# Designing a nanobody against a Corynebacterium Nudix domain

The target is a Nudix hydrolase domain-containing protein from Corynebacterium, and the sequence shown may be just one domain of it. The site combines strand residues, one face of a helix and nearby loops, with acidic side chains set around hydrophobic ones. The binder is a 114-residue nanobody (VHH).

Target sequence: MSENPTSPSSTADISEIVAIVLRDTHGRVLVIRATSTPEFVLPFGSIDTTIDPARAAQLIAHEAVRAVIDMSKLRRLATYVSSAANGAPETIHAHVYVYEEEISVAHPDKEIAELAWVDPAAPDVEIAPLLKERVFPAL

Starting nanobody: QVQLVESGGGLVQAGGSLRLSCAASGSTFSIIKMGWYRQAPGKQRELVAAIINRRRLKYADSVKGRFTLSRDNAKNTVYLQMNSLKPEDTAVYYCNVEGYSEYWGQGTQVTVSS

This is the structural model for those sequences.
Amino acid sequence: MSENPTSPSSTADISEIVAIVLRDTHGRVLVIRATSTPEFVLPFGSIDTTIDPARAAQLIAHEAVRAVIDMSKLRRLATYVSSAANGAPETIHAHVYVYEEEISVAHPDKEIAELAWVDPAAPDVEIAPLLKERVFPAL
Amino acid sequence: QVQLVESGGGLVQAGGSLRLSCAASGSTFSIIKMGWYRQAPGKQRELVAAIINRRRLKYADSVKGRFTLSRDNAKNTVYLQMNSLKPEDTAVYYCNVEGYSEYWGQGTQVTVSS
Repeated sequence: MSENPTSPSSTADISEIVAIVLRDTHGRVLVIRATSTPEFVLPFGSIDTTIDPARAAQLIAHEAVRAVIDMSKLRRLATYVSSAANGAPETIHAHVYVYEEEISVAHPDKEIAELAWVDPAAPDVEIAPLLKERVFPAL
Repeated sequence: QVQLVESGGGLVQAGGSLRLSCAASGSTFSIIKMGWYRQAPGKQRELVAAIINRRRLKYADSVKGRFTLSRDNAKNTVYLQMNSLKPEDTAVYYCNVEGYSEYWGQGTQVTVSS
């Protein structure tokens, strides 16, 4: 299999995702992992032009961990630019939101293999590079 | 959880066309890849076409220019339009969806007679 040289997968190939920072009463951040990968990530989802990213963050929190989000307490942290996880030429724009209220309960969707609450200053599980290098230092 | 509903396979003469569809439901925000693989008897399963992060299209060399993948984001459905079909395209076609987990459809037979 090969890609066409004029393919949209060149350096202009940009994908939009939304992720949400949820914290417990100890300031630890909720991260999740699928069975197929060793890295923990924030709850995330893909968006297109038909949905407001903040609304998507609310829906993603509910879909992934059944967290109910008050939109008035949701704050945009930043948009981060990174490379695709598998080395593809795709560029990812990650819109990261922080929920400004602590949560105490998270019920992971059945497809999530593992949920962890991690100290962003000293994470004790394998954390995706974007989260470790960019998001956690900014919190 | 993601559930998949496939449709559209069948028997067609060489030079003809078919359209496959795969609708995903359930936990759809987490879906980052949707597409089609195929497997002919005695061969390994191979990628036919995929759309990644709702934008990036990939095609196998053998189908490029003849097959077109499109996605209806509102319905979380991908369509594979297969034109100028050849006997070599005969295979079971499987919908593949990747999110937090990987999901496969049951497969649909495409048979192209010469």

Numbering runs sequentially along each chain and follows no antibody scheme. No experiment stands behind these structures or binding outcomes; all are predictions.

Initially, the binder's CDR1 loop lies against the target's strand residue S46 and helix residues L59, I60 and E63. CDR2 reaches target D13 to S15, D48 and E90, while CDR3 meets target F44 and E111. Each variant mutates the binder and is compared with the parent sequence, meaning the best design so far.

## Contacts across the three loops

Swapped into the parent sequence, R54K/Y103D impairs predicted binding. In the parent, CDR2's R54 hydrogen-bonds to target S46 and forms a salt bridge with target D48, while CDR3's Y103 hydrogen-bonds to target E111. The variant has no reliable pose, so its contacts cannot be read. Lysine offers fewer hydrogen-bonding options than arginine, and aspartate may repel that glutamate; either could matter.

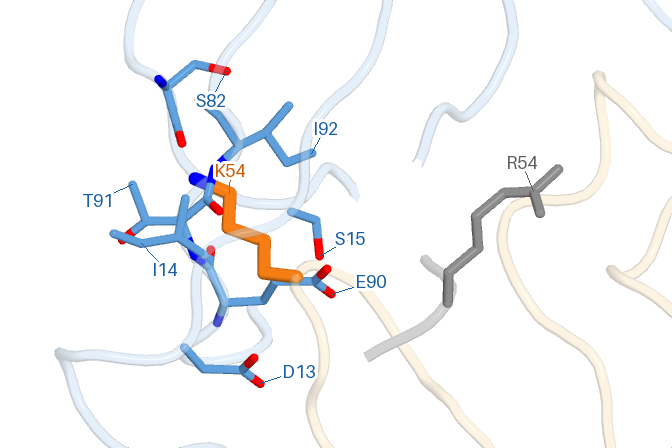
R54K laid onto the parent's pose near target D13, I14, S15 and E90, with the old side chain gray, the new one orange and target residues blue. Throughout, dashed lines are the polar contacts of just the one model drawn; the text counts only contacts that most of the models share.

The computed binding outcome for F29Y/S30E, relative to the parent sequence, is a loss. In CDR1, F29 rests against target I51, L59, I60 and E63, and S30 hydrogen-bonds to target E111. The variant cannot be placed with confidence. Plausibly, glutamate is unwelcome beside an acidic partner, or the added hydroxyl crowds the helix.

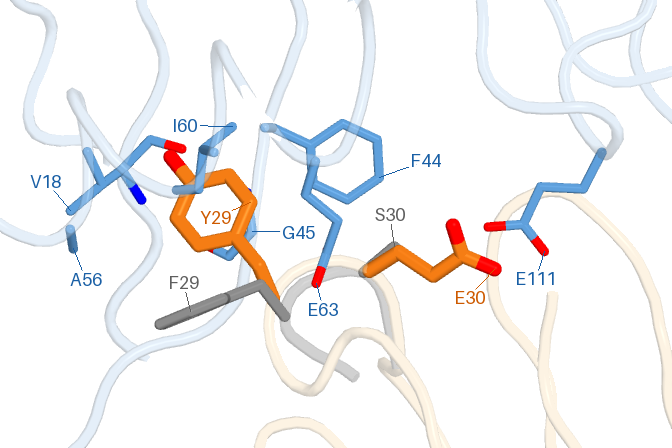
F29Y/S30E laid onto the parent's pose, with target F44, I60, E63 and E111.

With S27Y/N53G included, the binder is expected to underperform the parent sequence. CDR1's S27 normally hydrogen-bonds to target D109, and CDR2's N53 touches target S15 and hydrogen-bonds to target E90. No dependable pose emerges. One mutation adds bulk and the other removes a polar side chain, and their effects cannot be separated.

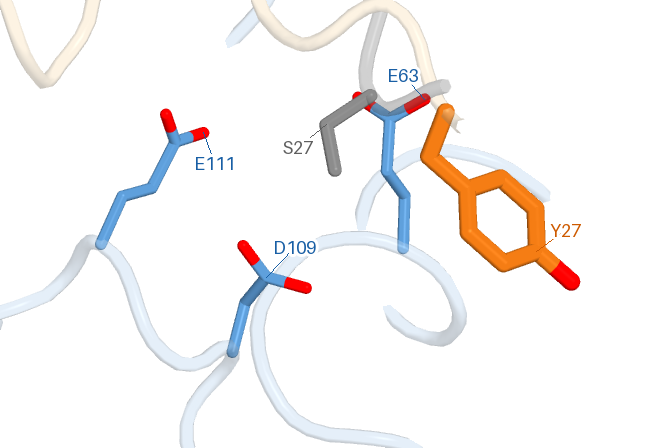
S27Y laid onto the parent's pose, beside target E63, D109 and E111.

Introducing F29H/N53E weakens modelled binding. Again the binder's placement is uncertain. Histidine is a more polar ring to set against target L59 and I60, and glutamate at binder position 53 would put a negative charge near target E90. Both are reasonable suspects.

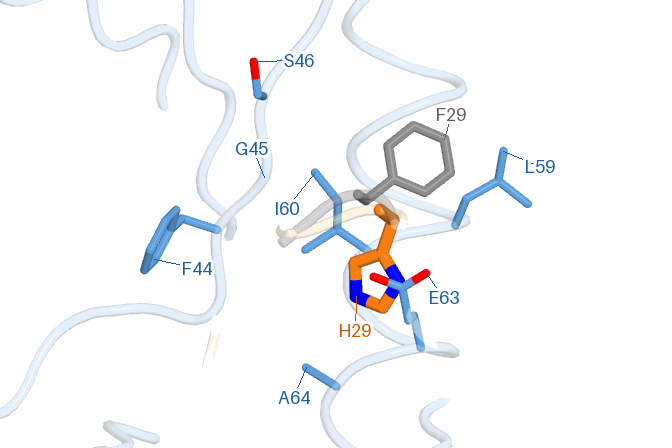
F29H laid onto the parent's pose, near target S46, L59, I60 and E63.

For I31F/Y100D, the predicted outcome is a loss against the parent sequence. CDR1's I31 only grazes target S46, but CDR3's Y100 packs against target I32, F44, A64, E111 and I112 and hydrogen-bonds to the backbone of target F44. The variant has no trustworthy pose. Position 100 has much more to lose, though this pair cannot assign blame.

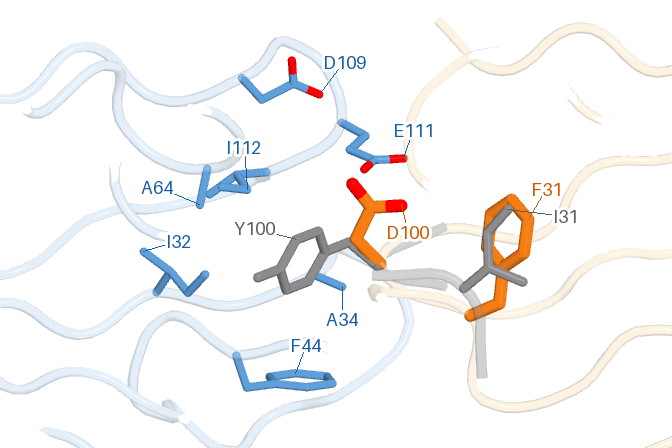
I31F/Y100D laid onto the parent's pose, among target I32, F44, E111 and I112.

Carrying Y100D alone, the binder is also expected to fall short of the parent sequence. This mutation is enough to leave the pose unresolved. A short, charged aspartate probably cannot replace an aromatic ring in a largely hydrophobic pocket, particularly one bordered by target E111.

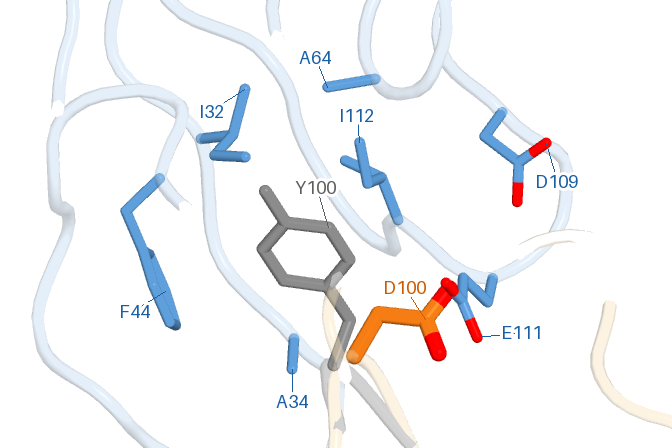
Y100D laid onto the parent's pose, with target I32, F44, A64 and E111.

Placed in the parent sequence, K58M/S101V reduces predicted binding. CDR2's K58 has no consistent target contact in the parent, while CDR3's S101 hydrogen-bonds to the backbone of target E111. No convincing pose is found. Valine lacks serine's hydroxyl, which may matter, but so may the lost positive charge. The starting design remains the parent.

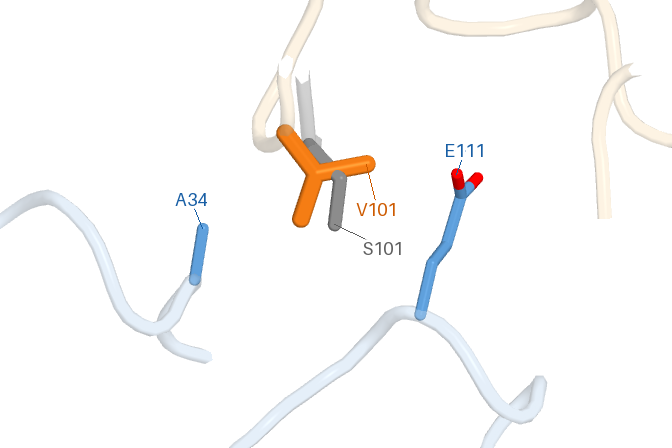
S101V laid onto the parent's pose, next to target A34 and E111.

## The loops and the target's acidic residues

The predicted outcome for F29R, compared with the parent sequence, is a large gain. Like phenylalanine, arginine pairs its backbone with target S46 and packs against target L59, I60 and E63. It gives up target I51 but adds a salt bridge to target E63. Arginine seems to suit this spot because its long stem covers hydrophobic surface while its tip meets an acid.

The pose also shifts. Binder N53 leaves target S15 and engages target S46 and I47, while binder R54 loses its hydrogen bond to target S46. F29R is carried forward.

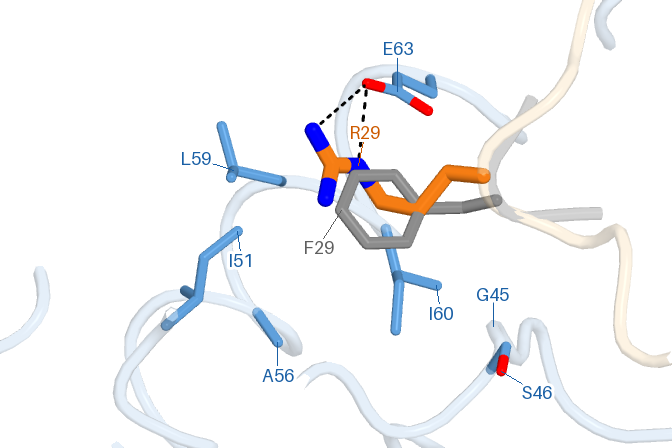
F29R beside target S46, I51, L59, I60 and E63.

With I31Y/E98R added, the binder is predicted to outbind the parent sequence. CDR3's E98 sits close to the like charge of target E90, and arginine turns that repulsion into a salt bridge. Y31, like the isoleucine before it, barely reaches the target. Elsewhere, binder R29 gains a salt bridge with target D48, and binder V2 and Y100 make new contacts with target E111. The charge reversal is the likelier cause, although it is not tested alone. Both mutations join the parent.

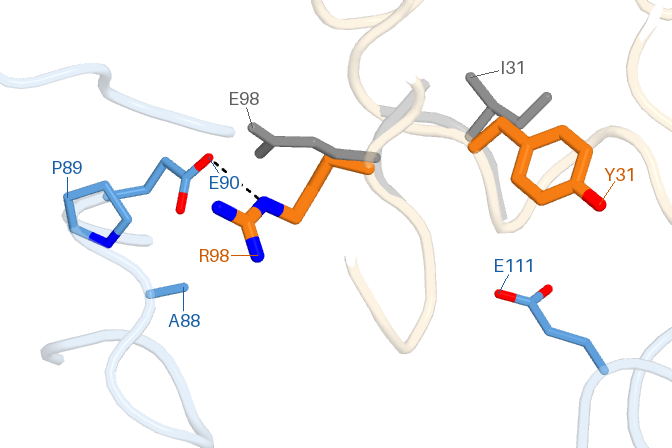
I31Y/E98R with target A88, P89, E90 and E111.

Swapped into the parent sequence, K33R/R56E boosts modelled binding. CDR1's K33 has a salt bridge with target D13, whereas arginine there only brushes target E90. CDR2's R56 hydrogen-bonds to the backbone of target I14, whereas glutamate finds no lasting partner. Binder Q1 gains a hydrogen bond to target T35, but the contacts do not really explain the improvement. Both mutations are kept.

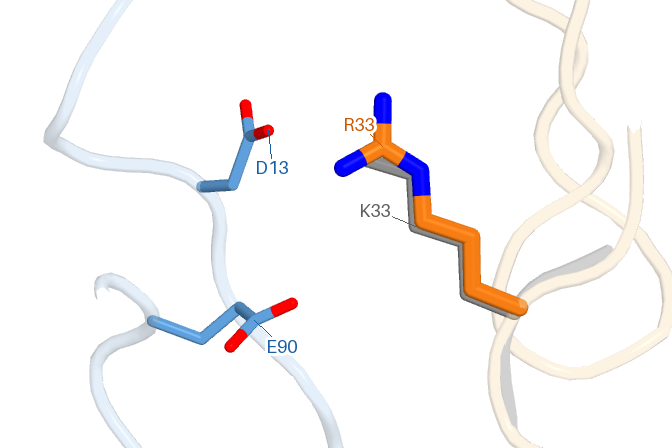
K33R near target D13 and E90.

## CDR1, its neighbours and the CDR3 tyrosines

The computed outcome for R29F/R54G, against the parent sequence, is a large loss. Phenylalanine keeps the backbone pairing with target S46 and regains target I51, but cannot form the salt bridges to target D48 and E63. Binder R54 is only in light contact in this parent, and glycine makes no steady contact. The missing bridges are the likelier explanation, though glycine may also loosen CDR2.

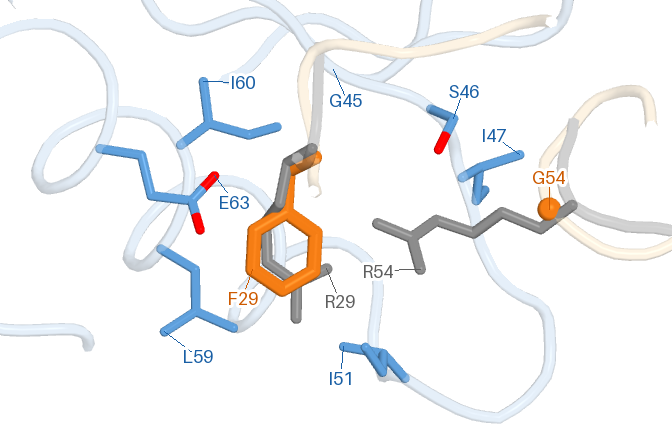
R29F/R54G with target S46, I47, I51, L59 and E63.

With R29I in place, the binder is expected to underperform the parent sequence. Isoleucine keeps the backbone hydrogen bonds and the packing on target L59, I60 and E63, and even adds target A56. However, both salt bridges go, as do binder N53's contacts with target S46 and I47. This single mutation suggests that hydrophobic packing cannot replace arginine's charged tip.

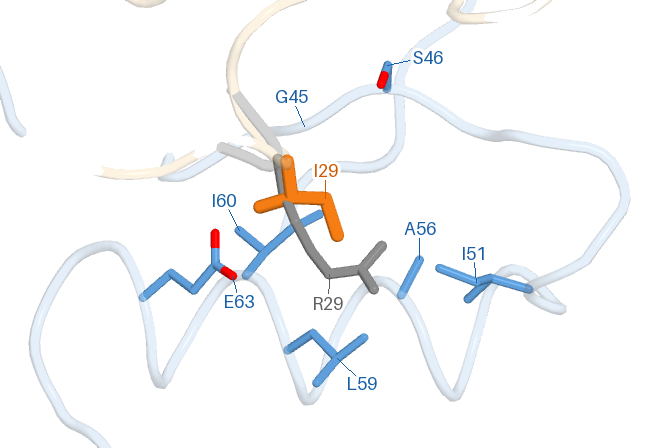
R29I among target S46, A56, L59, I60 and E63.

Introducing S30K impairs predicted binding relative to the parent sequence. Serine's hydrogen bond to target E111 gives way to salt bridges with target D109 and E111, which looks attractive locally. Yet binder Q1 loses its backbone pairing with target K110, binder V2 leaves target E111, and binder R29 loses its bridge to target D48. The longer side chain appears to win its contacts at its neighbours' expense.

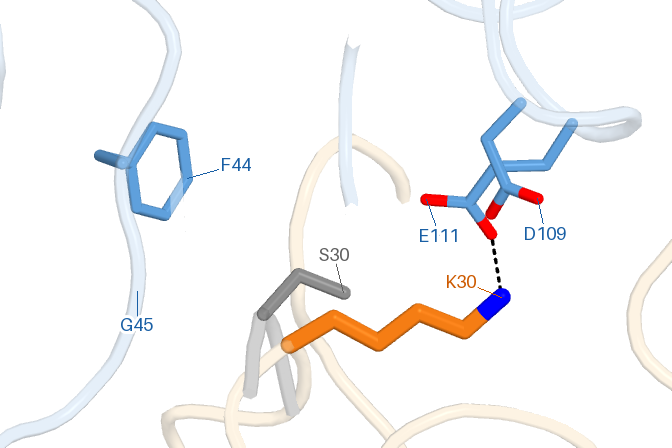
S30K next to target F44, D109 and E111.

For R29K/Y103F, the modelled outcome is a large loss against the parent sequence. Lysine keeps a salt bridge with target E63, but not arginine's contacts with target S46, D48, L59 and I60. Phenylalanine at 103 lacks the hydroxyl that bonds to target E111 and no longer holds any steady contact. Binder Q1 and V2 lose contacts too. Positive charge alone seems insufficient at 29, though either mutation could drive the drop.

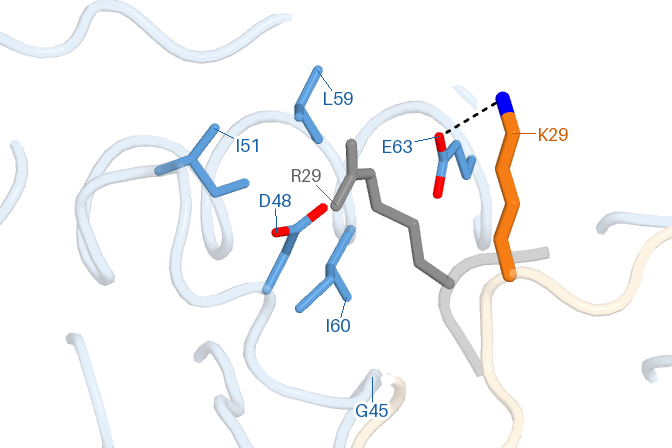
R29K with target D48, L59, I60 and E63.

Carrying S30R/Y100F, the binder is predicted to fall far behind the parent sequence. Arginine at 30 bridges to target D109 and E111 and touches target F44, but, as with lysine there, binder R29 loses its bridge to target D48. Phenylalanine at 100 still packs against target I32, V41 and F44, yet loses the hydrogen bonds to target F44 and E111. The larger drop than with S30K hints that the tyrosine hydroxyl matters, without proving it.

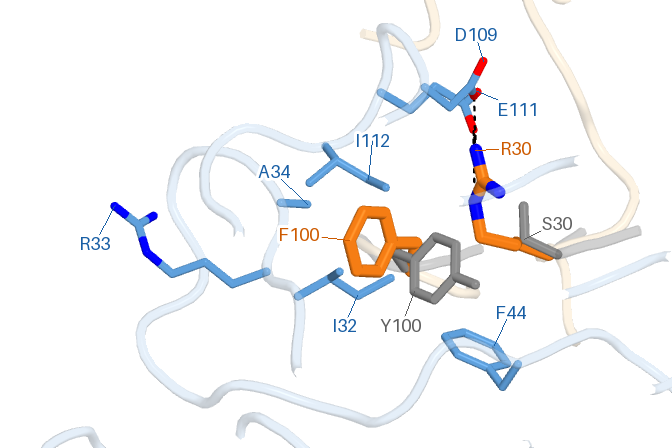
S30R/Y100F among target I32, A34, F44, D109 and E111.

Placed in the parent sequence, R29E/Y59S sharply weakens predicted binding. Glutamate keeps the backbone hydrogen bonds but loses both salt bridges and the packing on target L59 and I60. It also brings a negative charge close to target E63. Binder position 59 in CDR2 has no steady contact before or after, so the charge reversal is the more plausible cause.

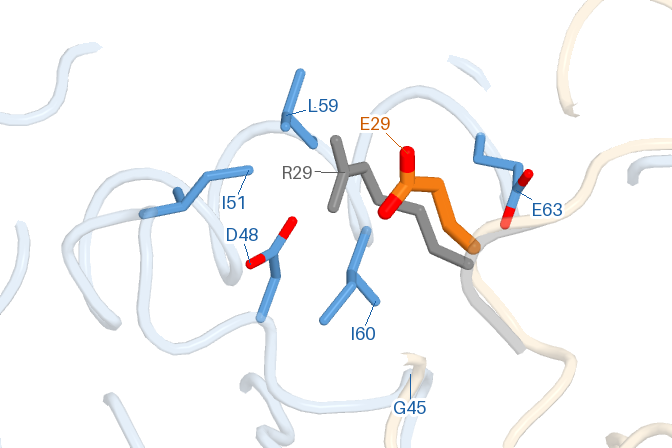
R29E near target D48, L59, I60 and E63.

The computed outcome for T28V/R54K, compared with the parent sequence, is a loss. CDR1's T28 only skims target E63, and valine makes no consistent contact. Lysine at 54 grazes target S46 alone, where arginine also reaches target I47 and D48. Binder N53 loses its hydrogen bonds to target E16 and S46, so these peripheral residues may help position their neighbours.

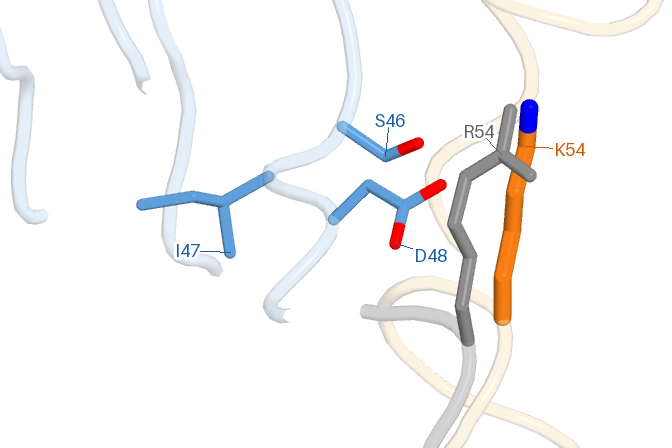
R54K beside target S46, I47 and D48.

With R29S/R54K included, the binder is expected to bind less well than the parent sequence. Serine retains the backbone pairing with target S46 and hydrogen-bonds to target E63, but loses both salt bridges and the hydrophobic packing. Lysine at 54 again only grazes target S46. The remaining hydrogen bonds may limit the damage, though the two mutations' shares are unknown.

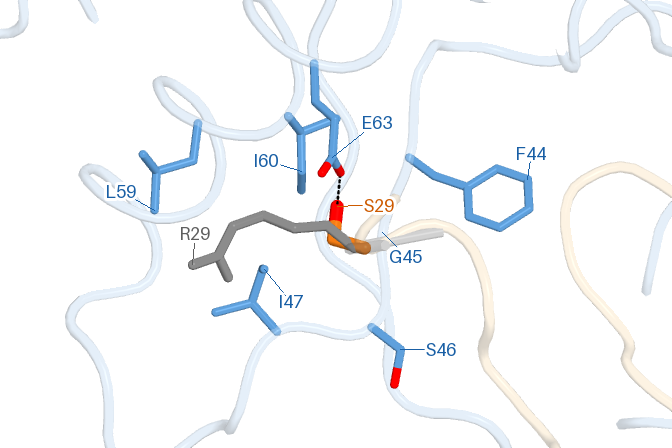
R29S with target S46, L59, I60 and E63.

## The interface as a whole

The best design overall carries F29R, I31Y, K33R, R56E and E98R. It is predicted to bind far better than the starting nanobody, and its modelled interface is confident.

Final nanobody: QVQLVESGGGLVQAGGSLRLSCAASGSTRSYIRMGWYRQAPGKQRELVAAIINRRELKYADSVKGRFTLSRDNAKNTVYLQMNSLKPEDTAVYYCNVRGYSEYWGQGTQVTVSS

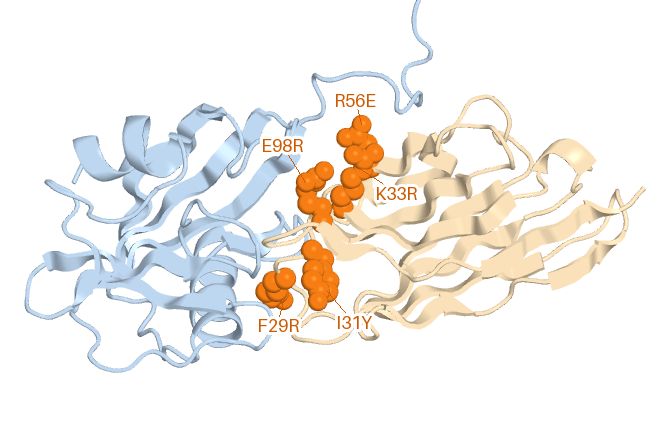
The whole final complex, with the target pale blue, the binder pale orange and side chains that differ from the start as orange spheres.

The predictions favor arginine at binder position 29 above all, where it packs on target L59 and I60, bridges to target D48 and E63, and pairs its backbone with target S46. They also favor tyrosine at 100 in the pocket around target F44. With less certainty, because these positions change only in pairs, they favor arginine at 98 opposite target E90, tyrosine at 103 beside target E111, and asparagine at 53 against target E16 and S46. In the final model, binder R55 and K58 add salt bridges to target E16 and D13.

The predictions disfavor aspartate at 100, purely hydrophobic side chains at 29 and, probably, acids facing the target's acids. Extra positive charge is not a general remedy: at position 30, a small serine fares better than lysine. The favored side chains complement the target's charge and shape while leaving neighbouring contacts intact.